Client: The target is a winged helix-turn-helix domain-containing protein: MRQTDFADRSRDEQIGAIAGTIWQFLNSNDQVSASKLVKEIEGSRDLIMQGIGWLAREGKLEFIAKQKGKQRQLIRLK

The starting minibinder is: SYEEELEELVRELEASIETTPTFEEFLQKANPILDKIERRRAEGGDAEFLERMRAKADELIAEYIFYLEEAAAAAAANQ

Modelled complex:
Amino acid sequence: MRQTDFADRSRDEQIGAIAGTIWQFLNSNDQVSASKLVKEIEGSRDLIMQGIGWLAREGKLEFIAKQKGKQRQLIRLK
Amino acid sequence: SYEEELEELVRELEASIETTPTFEEFLQKANPILDKIERRRAEGGDAEFLERMRAKADELIAEYIFYLEEAAAAAAANQ
Repeated sequence: MRQTDFADRSRDEQIGAIAGTIWQFLNSNDQVSASKLVKEIEGSRDLIMQGIGWLAREGKLEFIAKQKGKQRQLIRLK
Repeated sequence: SYEEELEELVRELEASIETTPTFEEFLQKANPILDKIERRRAEGGDAEFLERMRAKADELIAEYIFYLEEAAAAAAANQ
């Protein structure tokens, strides 16, 4: 197979691409846990983690505590 | 070397996950490292090494988010 655009990208470019995928998932799913993001997004765990960190560092995410009786942390787009 | 310095800073950030109380405080620890990476990139440092260090720092931010999720779940289960 000749060069593919994903496999031949720099690490920064790969993180940007997976961050975009994560953003689109959150746009369609309102509130999800970090565990659900890693479970549902296709890609290596390390790359998905790096994409989450990128969005968080860019101020794109907010964290929501739920709820009386059972505590959870969820993520959504700001 | 700057490489050893950055590796040490990233290791210290990782070690702070379980002792940092809030996401904002974790970012305040991470941001100086990211600034140093960008300075070294502008000064002609090893691009592959610096990309790896930035990727690791982003990964640690996500690991901190997972830590908060797990801590919240543990608190609910223990009470």

Where do they meet?

Consultant: The binder's third helix runs across a mostly helical surface, from target R11 and D12, past M49, G53 and R57, to A34, S35 and the loop around Q71. All structures and outcomes here are computed, so experiments might show something different.

Client: How does the F66L+E69L variant bind compared with the starting design?

Consultant: Far more weakly, by prediction. Binder F66 originally rests against target A34, S35, V38 and M49, while E69 hydrogen-bonds to S35 and the backbone of A34 and S35. Leucine cannot make those bonds, but the variant has no reliable placement, and neither mutation can be blamed alone.

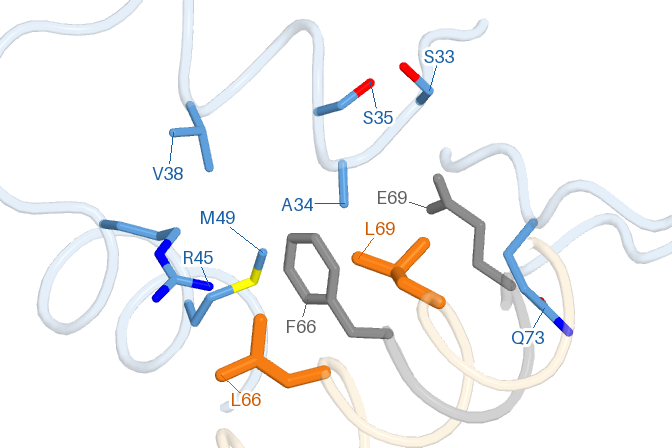
F66L+E69L near target A34, S35 and M49, with old side chains gray, new ones orange and target residues blue. Here and below, any dashes link polar atoms that lie close in one sampled model; only those that persist from model to model count as bonds in the text.

Client: Does E69D leave binding intact?

Consultant: No, it impairs predicted binding. Aspartate keeps the charge but leaves target A34 and S35 for a salt bridge with R72 and a bond to Q73's backbone. Glutamate's extra reach probably matters.

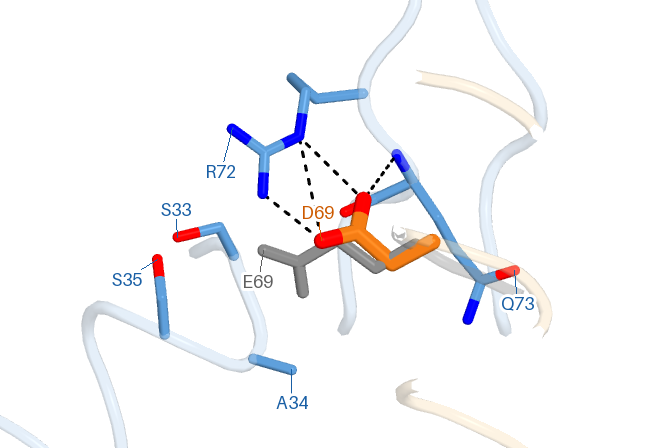
E69D near target A34, S35, R72 and Q73.

Client: How does E51A fare?

Consultant: It is predicted to fare worse. Binder E51 touches target D12 and hydrogen-bonds to R11's backbone, whereas alanine only grazes D12. Losing those contacts apparently outweighs relief from the neighboring negative charges.

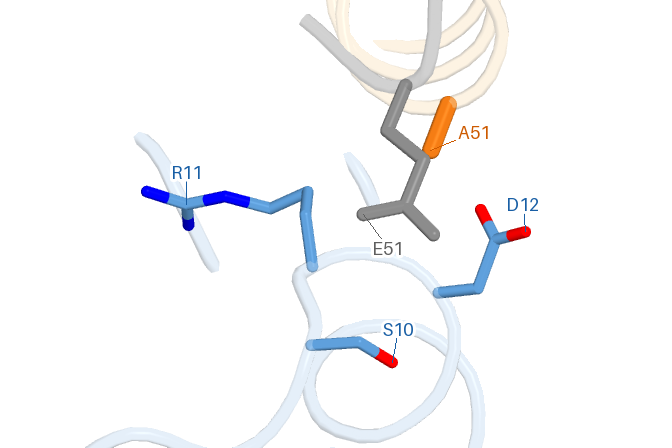
E51A near target S10, R11 and D12.

Client: Is the effect of I61W on affinity positive, negative or null?

Consultant: Strongly negative in the model. Binder I61 lies against target G53 and R57. Glycine lets a helix approach closely, perhaps leaving too little room for tryptophan, though no dependable bound structure emerges.

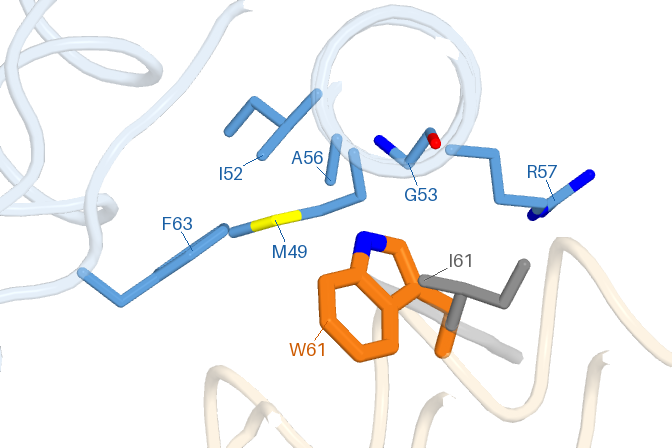
I61W near target G53, A56 and R57.

Client: Does the E69H variant hold on more tightly?

Consultant: Seemingly not; its predicted grip loosens greatly, and its position becomes uncertain. Histidine presumably cannot reproduce glutamate's bonds to target A34 and S35.

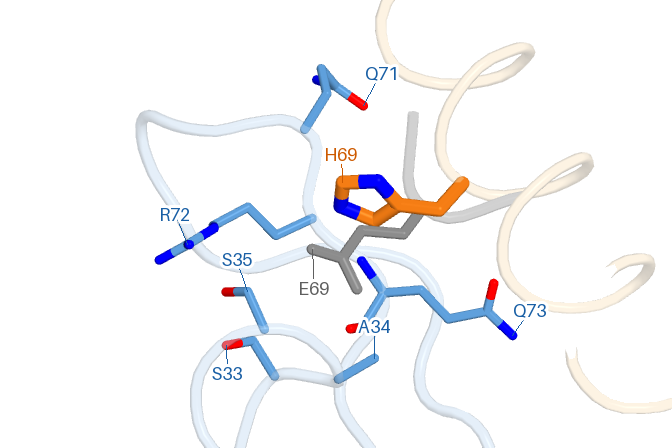
E69H near target A34, S35 and Q73.

Client: In which direction does L68Q push binding?

Consultant: Upward, by prediction, making this the best design so far. Leucine hardly reaches target Q73, while glutamine settles against it, plausibly a better polar neighbor. Binder A72 also gains contact with target R72, although binder R54 leaves target W54.

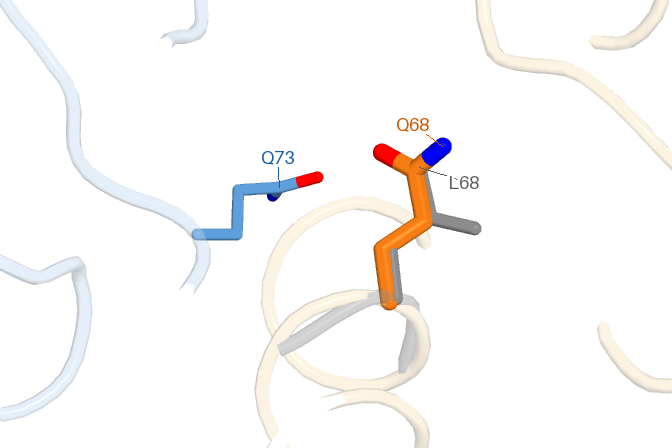
L68Q beside target Q73.

Client: With L68Q kept, describe how the A55L variant binds.

Consultant: It is expected to bind much more weakly. Alanine fits against target R11 and Q50; leucine touches R11 and I15 instead. Binder D58 and E59 lose target Q50, and binder E51 stops resting on D12, suggesting that the bulk displaces the helix.

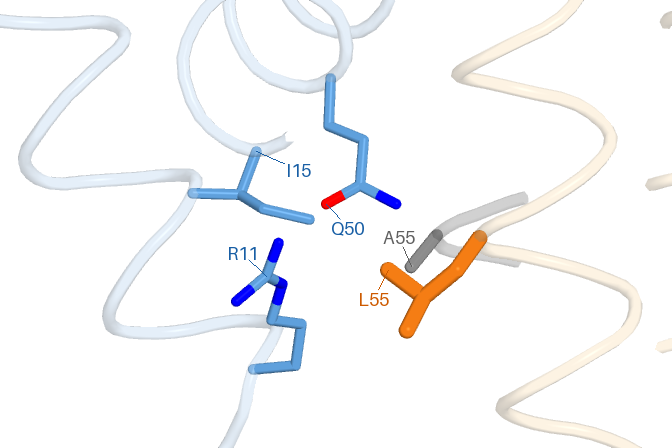
A55L near target R11, I15 and Q50.

Client: Does binding survive E69S intact?

Consultant: No, predicted binding suffers badly. Serine bonds to the backbone of target Q71 and Q73 instead of A34 and S35, and binder I65 and F66 lose contacts too. It is probably too short to replace glutamate, and lacks its charge.

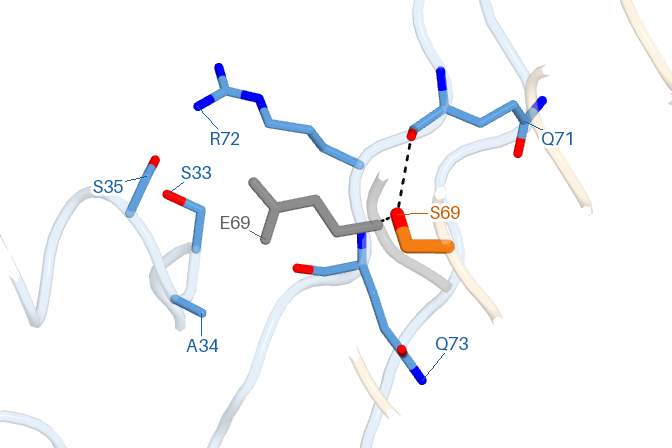
E69S near target A34, S35, Q71 and Q73.

Client: How does F66L fare against the best design so far?

Consultant: It fares better in the prediction and is kept alongside L68Q. Leucine retains target A34, S35 and M49 but gives up V38, so the contacts don't readily explain the gain. This points to E69L as the likely problem in F66L+E69L, although that variant lacks L68Q.

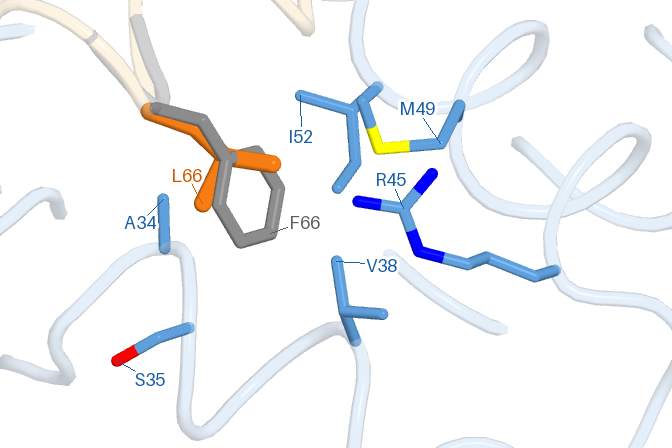
F66L near target A34, S35, V38 and M49.

Client: What is the effect of A62L on affinity?

Consultant: Sharply negative, as modelled. Binder A62 nestles against target M49 and I52, where a larger side chain probably cannot fit. The variant yields no trustworthy arrangement to confirm that.

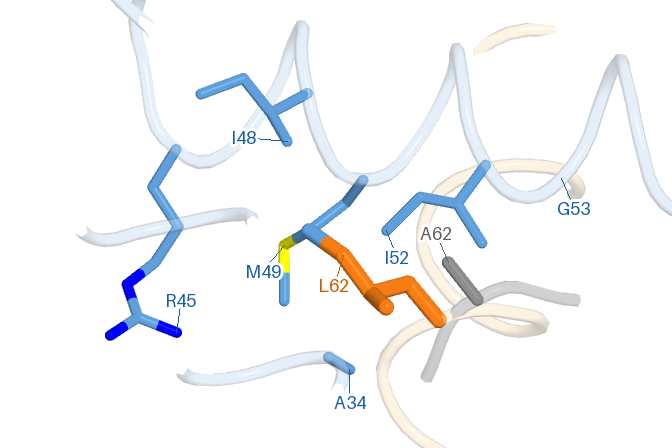
A62L near target M49, I52 and G53.

Client: Does A76Q tighten the hold?

Consultant: Seemingly not; the computed grip stays similar, so A76 remains. Alanine touches target R72, while glutamine reaches K70 and Q71 and bonds to Q71's backbone. A bond on this loop may simply replace one to water.

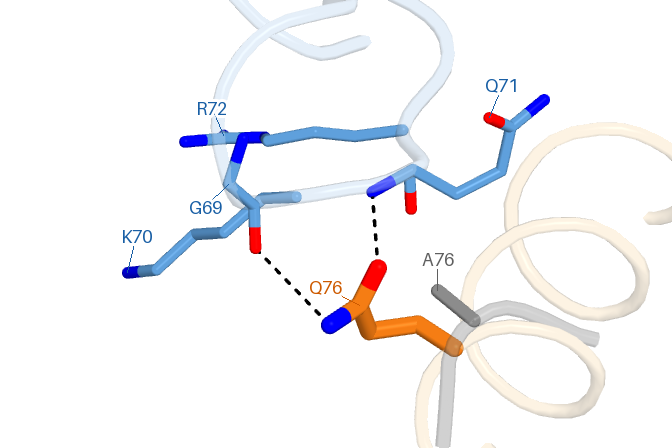
A76Q near target K70, Q71 and R72.

Client: Which way does E59L+A73N move binding?

Consultant: Upward in the model, and both mutations join L68Q and F66L. Binder E59 bonds to target Q50 but sits near negatively charged D46. Leucine removes that likely repulsion and lies against D46, M49 and Q50. Binder A73 only brushes target R72, whereas asparagine bonds to its backbone and to Q71. Binder I65 loses its backbone bond to target Q73. Either mutation, or both, could supply the gain.

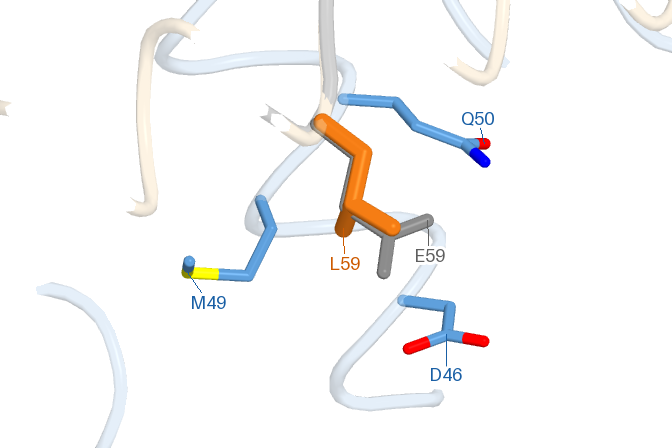
E59L near target D46, M49 and Q50.

Client: How does R54Y+A76K bind compared with that design?

Consultant: More weakly, the prediction says. Tyrosine contacts and hydrogen-bonds to target R57, removing a pairing of positive charges, but sacrifices the salt bridge to D12. Lysine loses alanine's contact with target R72 and finds no lasting partner. Either loss could be responsible.

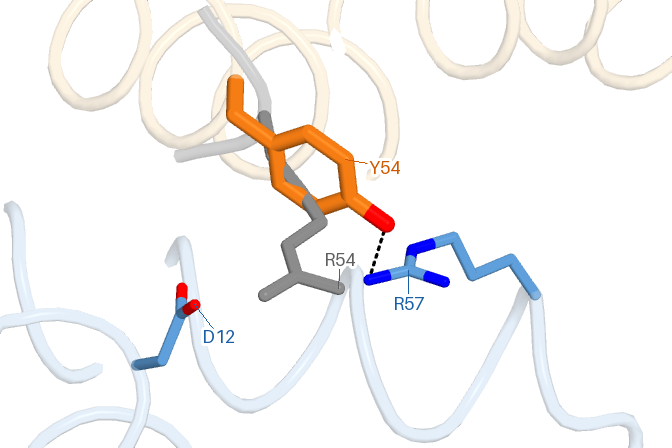
R54Y near target D12 and R57.

Client: Does R41K+I61Y leave binding intact?

Consultant: No, it severely impairs computed binding. Lysine, though still positive, loses binder R41's salt bridge to target D12. Tyrosine keeps isoleucine's partners, target G53 and R57, but binder D58 loses G53 and W54, and binder E51 no longer rests on D12. Crowding would fit I61W too, but these mutations aren't separated.

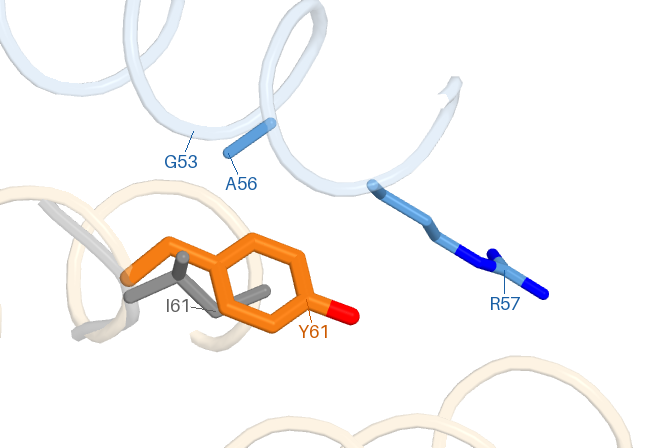
I61Y near target G53, A56 and R57.

Client: Briefly, how does E51W+N73H fare?

Consultant: Worse, by prediction. Binder E51 now bonds to target S10; tryptophan instead bonds to D12 and leans on R11 and I15. Histidine loses asparagine's bonds to target Q71 and R72, and binder L59 slips off Q50. Contacts gained elsewhere apparently don't compensate, and each mutation's share is unclear.

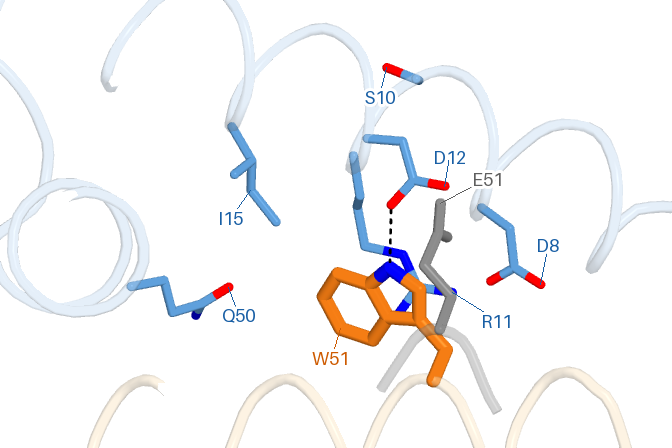
E51W near target S10, R11, D12 and I15.

Client: Is the effect of L59I positive, negative or null?

Consultant: Essentially null for predicted affinity, so L59 stays. Both side chains touch target D46, M49 and Q50, suggesting that either branching pattern fits, although binder E51 loses its packing against target D12.

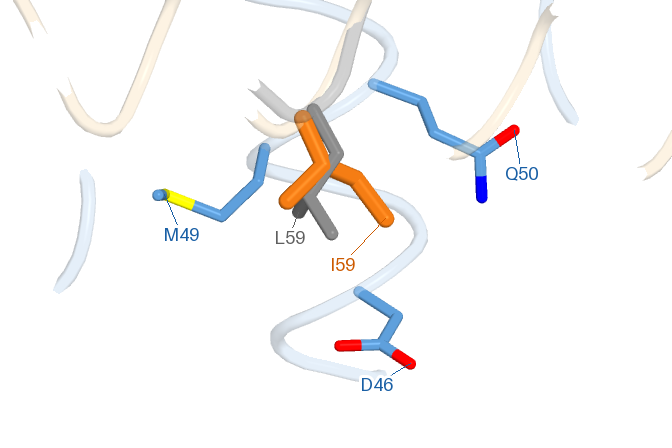
L59I near target D46, M49 and Q50.

Client: Which design is best overall?

Consultant: The one carrying E59L+F66L+L68Q+A73N, predicted to bind far better than the start, with a confidently modelled interface: SYEEELEELVRELEASIETTPTFEEFLQKANPILDKIERRRAEGGDAEFLERMRAKADLLIAEYILYQEEAANAAAANQ

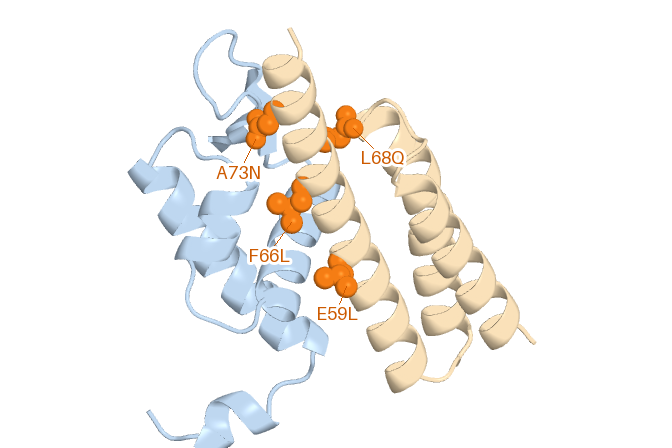
The final complex, with the target pale blue, the binder pale orange and side chains that differ from the start as orange spheres.

Client: What does this target want from a binder?

Consultant: The predictions favor a closely fitting helix with polar anchors at both ends. Along its middle, they favor small A55 and A62, aliphatic I61 against target G53 and R57, and leucine over phenylalanine at binder position 66. Leucine or isoleucine suits position 59, beside target D46 and M49.

At one end, binder E69 bonds to target A34 and S35, and even aspartate falls short. Glutamine is favored at binder position 68, and N73 bonds to the target loop, though its benefit is seen only together with L59. At the other end, the best design keeps binder E51, R41 and R54 around target D12; the evidence for both arginines comes from paired mutations.

The predictions argue against adding bulk at binder positions 55, 61 and 62, replacing E69, or trimming E51 to alanine.